How does a small protein grip a surface that mixes exposed strand backbone, greasy side chains and charged groups? Backbone needs hydrogen-bond partners, hydrocarbon needs cover, and charges need water or an opposite charge. That is the problem at this site on a bacterial arylformamidase, approached here with a 94-residue minibinder. All structures and binding changes below come from a computational model, not from experiment.

Target: MHTGNGPSIDQCDLSRYLGRCQVLRVKVARGQRVGPISQTITAEKVLIATDTYPSPEEQFAEDFAALSVEMIAALAAQGVHLIGIDTPSVDLFASKDLPAHAACLNYDIAILEGLVLSQVPEGEYELIALPLRLEGYDASPVRAILRTC

Starting binder: GKTDEQVLEILREHGIKVVSQDPEPFIELAENDDPDAIILVMYDAARAAYSEDPEDREEIRARARESIRRLRKKYPNHPALDEIEEFLDELDNR

Predicted complex (target, then binder):
Amino acid sequence: MHTGNGPSIDQCDLSRYLGRCQVLRVKVARGQRVGPISQTITAEKVLIATDTYPSPEEQFAEDFAALSVEMIAALAAQGVHLIGIDTPSVDLFASKDLPAHAACLNYDIAILEGLVLSQVPEGEYELIALPLRLEGYDASPVRAILRTC
Amino acid sequence: GKTDEQVLEILREHGIKVVSQDPEPFIELAENDDPDAIILVMYDAARAAYSEDPEDREEIRARARESIRRLRKKYPNHPALDEIEEFLDELDNR
Repeated sequence: MHTGNGPSIDQCDLSRYLGRCQVLRVKVARGQRVGPISQTITAEKVLIATDTYPSPEEQFAEDFAALSVEMIAALAAQGVHLIGIDTPSVDLFASKDLPAHAACLNYDIAILEGLVLSQVPEGEYELIALPLRLEGYDASPVRAILRTC
Repeated sequence: GKTDEQVLEILREHGIKVVSQDPEPFIELAENDDPDAIILVMYDAARAAYSEDPEDREEIRARARESIRRLRKKYPNHPALDEIEEFLDELDNR
């Protein structure tokens, strides 16, 4: 039996994968971290398109961009509870201390990695994703779609 | 049949953008010209899980199961329907 807010946290976690989201397209060099953004945040779910993965030449799939702790903190301050990204990780491939993951954990922000956003214009959409906590999906690809208005 | 790109374009015309690295389950369903039905069932199942109103949850869940029954007449063994039904079963047992 949970003795705190654990059960309500589980219910909140499930609600993070369904509903209105905002796709932000950011300009960032490969191997760099996205800093704080100037766009107005309009949703509690934000999907970041870096366009740094996969590499068009496929020789270096490891030089994708990442998120900065400062950007994550700024999103958290605006009520964001889900961050998606079009790279395999929110941290740089070579990172050993994983500061972006740590920031998401600290701010109770769920992460969706490996999204395919190359053909998705900036804007608001309805996210439909099945949560990874379903036992049958641990080894399966992420299942997610966006609906336009 | 249609090519994968043609199927993805049909989905986009219905306002659906697949953002998964493996789009194959959605492509297979859309090749049978019924992409809205599968997306509707996925949407209803997710809303049933996340609705804050318990009575809305029950109504939406029942609607999702009815949609699955209709789709199984056309796609009796489709893996996506099995996965959505398992998801709904887990909601009922929690």

The binder's first strand and flanking loops form backbone hydrogen bonds with the target's Val116, Ala144, Leu146 and Thr148, while its helices cover neighboring side chains. Each step alters the working design, the best so far. Residues are the binder's unless assigned to the target.

## Step 1: Positions 87 and 90

What happens with histidine in place of Phe87 and serine in place of Glu90?

Prediction: Affinity is about the same, though the model cannot place this variant confidently. Phe87 originally rests on the target's Leu134, which Glu90 only grazes. The new contacts are uncertain, and neither swap is kept.

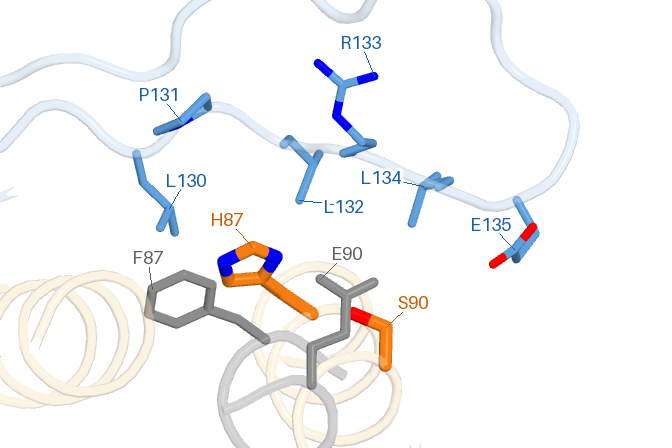
Histidine in place of Phe87 and serine in place of Glu90 near the target's Leu134, with old side chains gray, new ones orange and target residues blue. Throughout, dashed lines are the polar contacts of just the one model drawn; the description keeps to bonds found in a majority of the models.

## Step 2: Position 17

What about tyrosine in place of Lys17?

Prediction: The result is a better predicted binder. Lysine lies against the target's Val120 and Tyr125. Tyrosine keeps those contacts and the backbone bond to the target's Leu146, and also reaches its Gln119 and Pro121. A broad ring probably covers this largely nonpolar patch more fully. It joins the working design.

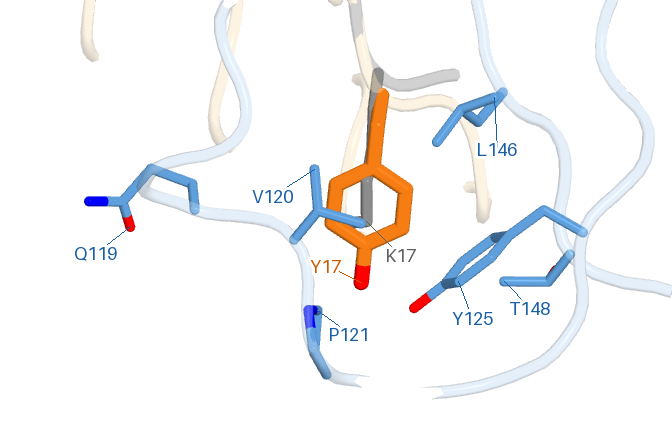
Tyrosine in place of Lys17, beside the target's Gln119, Val120, Pro121 and Tyr125.

## Step 3: Position 46

Does valine in place of Ala46 matter?

Prediction: Affinity barely moves. From the third helix, alanine touches the target's Leu18, and valine also reaches its Leu130. The extra contact brings no clear benefit, so alanine stays.

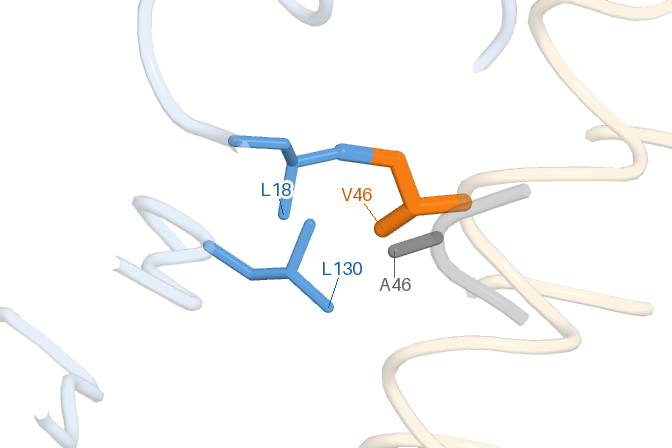
Valine in place of Ala46 near the target's Leu18 and Leu130, with the old binder laid onto the new pose.

## Step 4: Position 50

How does threonine in place of Tyr50 fare?

Prediction: The swap is predicted to be harmless. Tyrosine, also on the third helix, meets the target's Ser15, while threonine meets both its Ser15 and Leu14. The ring seems dispensable at this stage, but without a gain tyrosine remains.

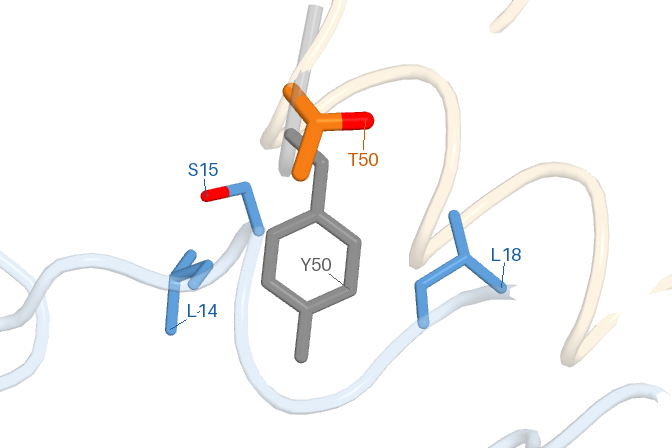
Threonine in place of Tyr50 near the target's Leu14 and Ser15, with the old binder laid onto the new pose.

## Step 5: Position 18

What does methionine in place of Val18 do?

Prediction: Affinity is essentially unchanged. Valine, in the strand, only brushes the target. Methionine settles against the target's Ile145, but Phe26 loses its contact there, perhaps an even trade. Valine stays.

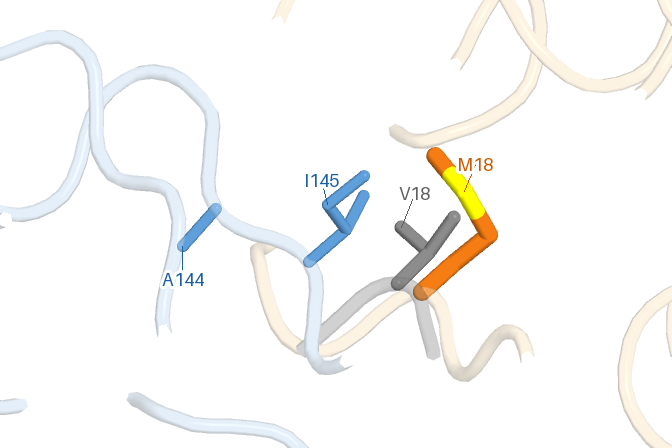
Methionine in place of Val18, near the target's Ala144 and Ile145.

## Step 6: Positions 2, 19, 39 and 84

What comes of leucine in place of Lys2, isoleucine in place of Val19, valine in place of Ile39 and methionine in place of Ile84?

Prediction: Predicted affinity increases, and all four carry forward. Ile19 preserves valine's backbone bonds and its packing around the target's Leu117 and Leu146. Met84, in the fifth helix, newly reaches the target's Leu130 and Arg143. Position 39 moves from the target's Ile145 to its Arg147, while position 2 still makes no lasting contact. Elsewhere, Tyr50 gains a hydrogen bond to the target's Ala129 backbone. No single swap can take the credit.

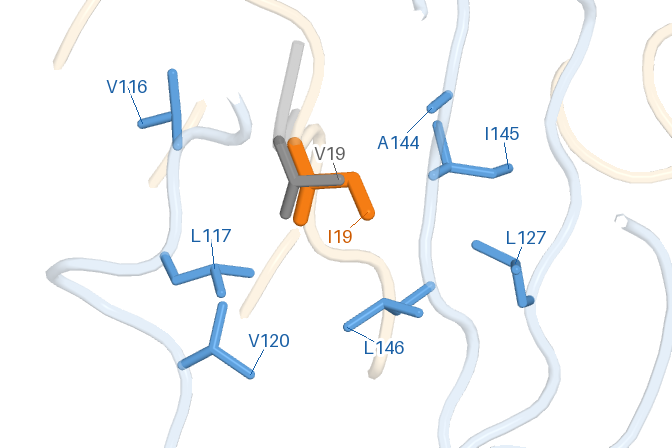
Isoleucine in place of Val19, among the target's Val116, Leu117, Ala144 and Leu146.

## Step 7: Positions 38 and 83

What follows from glycine in place of Ile38 and alanine in place of Glu83?

Prediction: This is a poorer predicted binder, and both swaps are dropped. Glu83's salt bridge to the target's Arg143 disappears, as does Ile38's light touch on its Ile145, and the pose shifts. Glycine may also loosen the third helix, so either swap could be responsible.

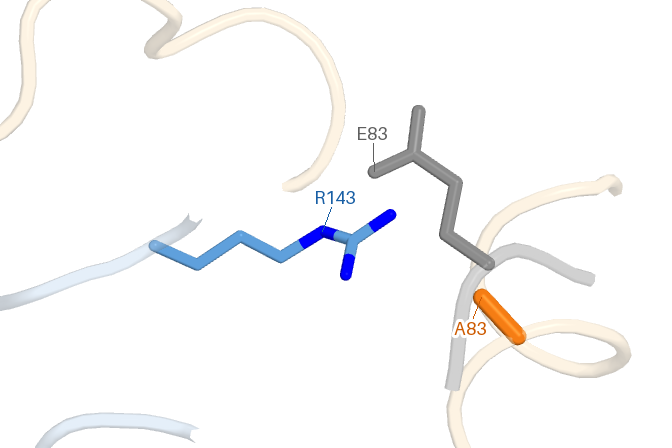
Alanine in place of Glu83, near the target's Arg143.

## Step 8: Positions 17 and 50

How about threonine in place of Tyr17 with leucine in place of Tyr50?

Prediction: Predicted affinity decreases, so both tyrosines stay. Thr17 holds the backbone bond but gives up the ring's packing. Leu50 touches the target's Ser15 and Leu18, losing its Tyr17, its Pro131 and the bond to its Ala129. The pose shifts too, and the two effects cannot be separated.

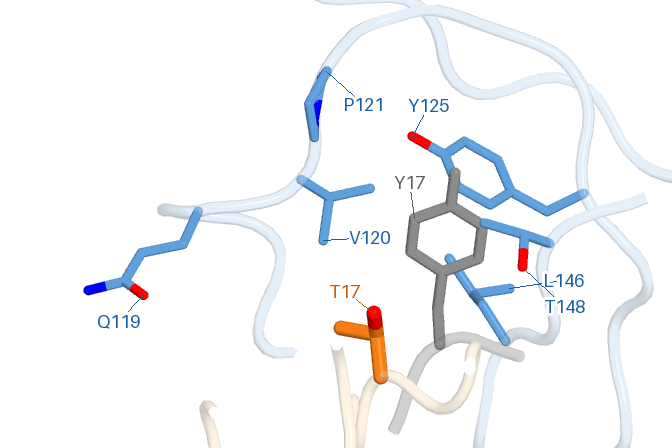
Threonine in place of Tyr17, near the target's Val120, Pro121 and Tyr125.

## Step 9: Positions 50 and 83

What if the binder has tryptophan in place of Tyr50 and lysine in place of Glu83?

Prediction: The pair is predicted to be harmful and is discarded. Tryptophan retains the bond to the target's Ala129 and trades its Ser15 and Tyr17 for its Ile9 and Leu14. Lysine replaces the salt bridge with a positive charge beside the target's Arg143. Repulsion is a plausible cause, though tryptophan may contribute.

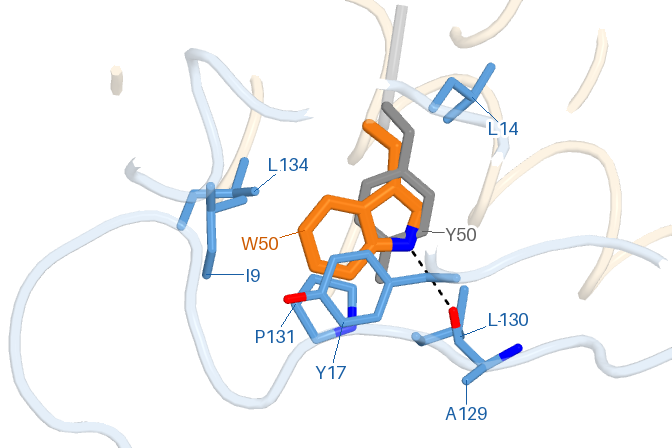
Tryptophan in place of Tyr50, near the target's Ile9, Leu14, Ala129 and Pro131.

## Step 10: Position 17

What is the effect of glutamate in place of Tyr17?

Prediction: Predicted affinity decreases. The backbone bond survives, but of the ring's packing partners only the target's Val120 remains. A shorter, charged side chain apparently covers this patch poorly, so tyrosine is retained.

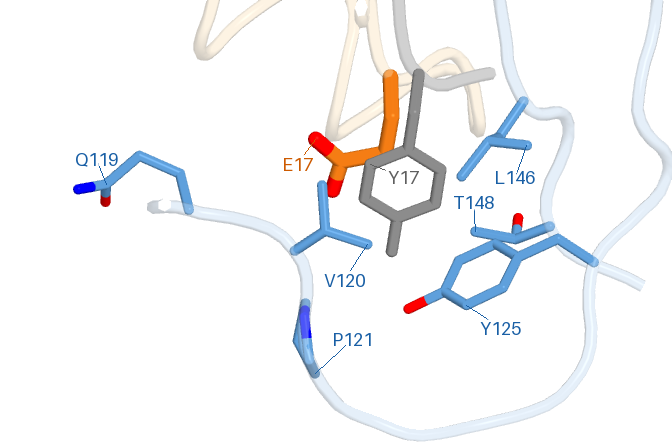
Glutamate in place of Tyr17, near the target's Val120 and Leu146.

## Step 11: Positions 17 and 90

And glutamate in place of Tyr17 together with tyrosine in place of Glu90?

Prediction: The combination is a poorer predicted binder than the working design and is set aside. Where Glu90 skims the target's Arg133, tyrosine packs against and hydrogen-bonds to its Asp10. That evidently fails to offset the packing again lost at position 17.

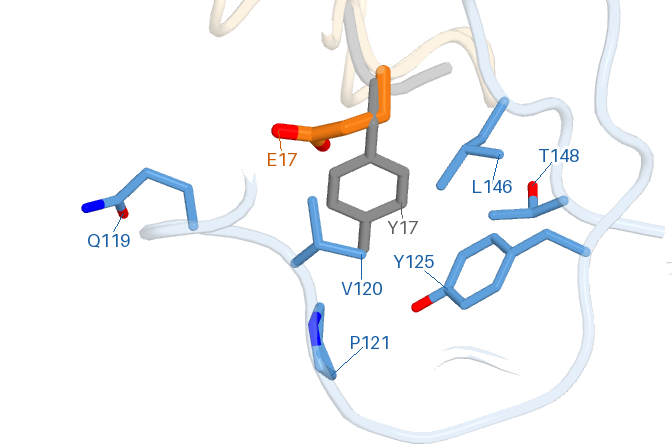
Glutamate in place of Tyr17, near the target's Val120, Pro121 and Tyr125.

## Step 12: Position 20

Where does tryptophan in place of Ser20 lead?

Prediction: The swap is predicted to be harmful, so serine stays. In the loop after the strand, serine nestles against the target's Arg143 and Ala144, and its hydroxyl bonds to that alanine's backbone. Tryptophan reaches the target's Val142 and keeps the backbone-to-backbone bond, but loses the side-chain bond. A small hydroxyl-bearing residue seems to fit better.

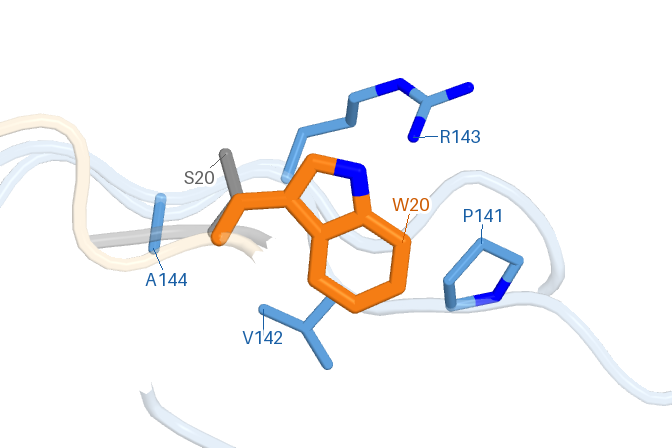
Tryptophan in place of Ser20, near the target's Val142, Arg143 and Ala144.

## Step 13: Positions 20 and 23

What about threonine in place of Ser20 and isoleucine in place of Pro23?

Prediction: Predicted affinity increases greatly, and both swaps are adopted. Threonine keeps the side-chain bond to the target's Ala144, though the backbone-to-backbone bond goes. Position 23 has no lasting target contact before or after, but Asp22 gains a salt bridge to the target's Arg143. The pair may reshape the loop, though the contacts do not fully explain so large a gain.

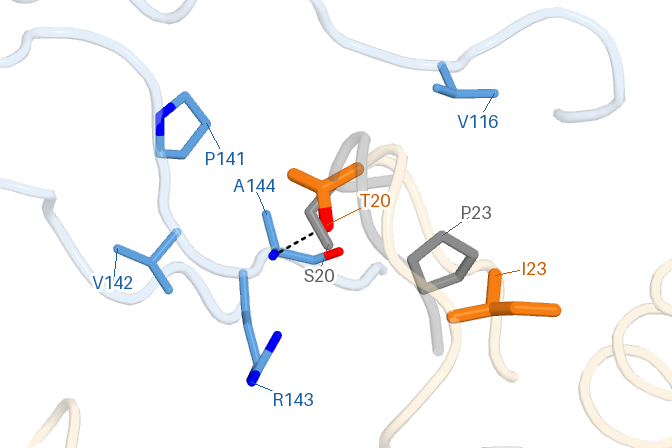
Threonine in place of Ser20 and isoleucine in place of Pro23, near the target's Arg143 and Ala144.

## Step 14: Positions 16 and 80

How do tyrosine in place of Ile16 and leucine in place of Ala80 perform?

Prediction: Together they are predicted to be helpful, and both are kept. Position 16 moves from the target's Ile145 to its Arg147, while Leu80 packs against its Arg143, which alanine hardly reaches. Arginine's hydrocarbon stem and flat tip can suit such partners, so either swap may contribute.

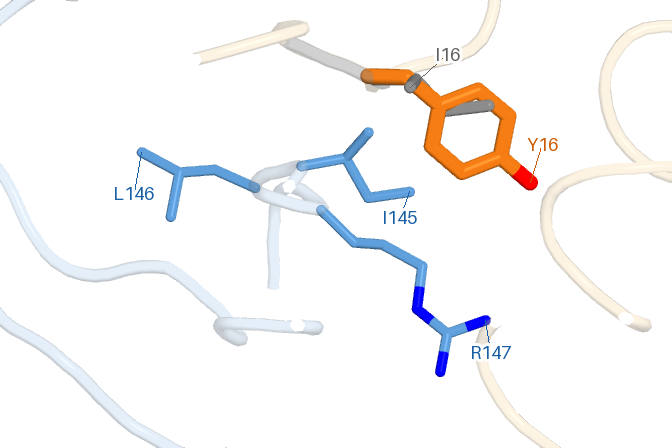
Tyrosine in place of Ile16, near the target's Ile145 and Arg147.

## Step 15: Positions 18 and 67

What happens with proline in place of Val18 and alanine in place of Ser67?

Prediction: This is a far poorer predicted binder, and neither swap survives. Position 18 still only grazes the target and position 67 stays clear, but Ile19 and Met42 lose contact with the target's Ile145. Since methionine is tolerated at 18, proline's rigid backbone may be distorting the strand, although the swap is not tested alone.

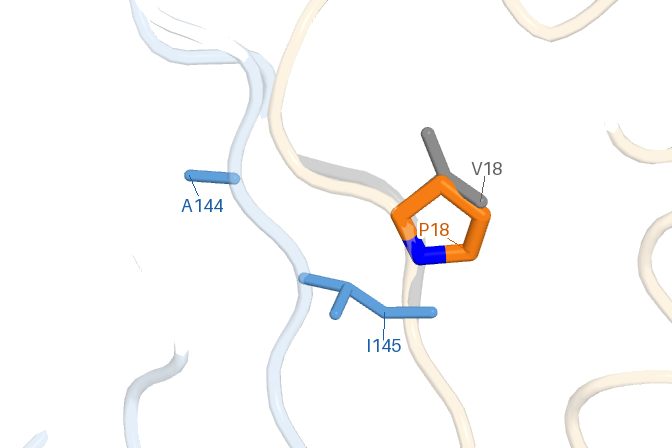
Proline in place of Val18, near the target's Ala144 and Ile145.

## What this target wants

The best design comes from step 14, carrying the swaps of steps 2, 6, 13 and 14. It is a far better predicted binder than the start, with a confidently modelled interface.

Final binder: GLTDEQVLEILREHGYYVITQDIEPFIELAENDDPDAIVLVMYDAARAAYSEDPEDREEIRARARESIRRLRKKYPNHPLLDEMEEFLDELDNR

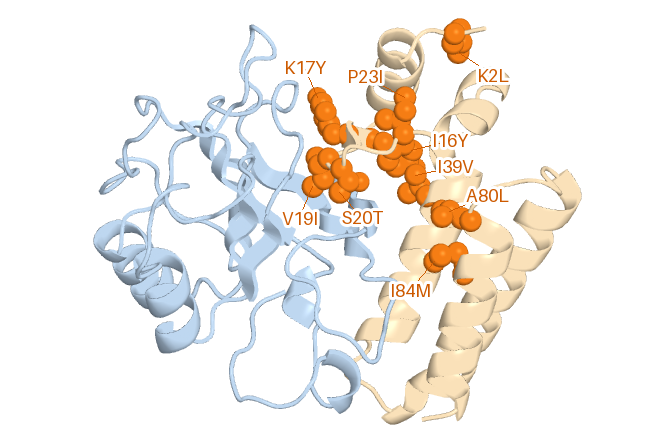
The final complex, with the target pale blue, the binder pale orange and side chains that differ from the start as orange spheres.

The predictions favor backbone pairing through binder positions 15, 17 and 19, with an aromatic ring at 17 over the target's Val120, Pro121 and Tyr125. The best design has a branched hydrophobic residue at 19 and a small hydroxyl-bearing one at 20.

It surrounds the target's Arg143 with acids at 22 and 83 and leucine at 80, lays Tyr16 against the target's Arg147, and covers nearby nonpolar surface with Phe26, Met42, Tyr43, Tyr50, Met84 and Phe87. Support for these choices comes mostly from grouped swaps or modelled contacts.

The predictions argue against glutamate at 17 and tryptophan at 20. With less certainty, because other swaps accompany them, they also disfavor threonine at 17, proline at 18, glycine at 38 and losing the negative charge at 83.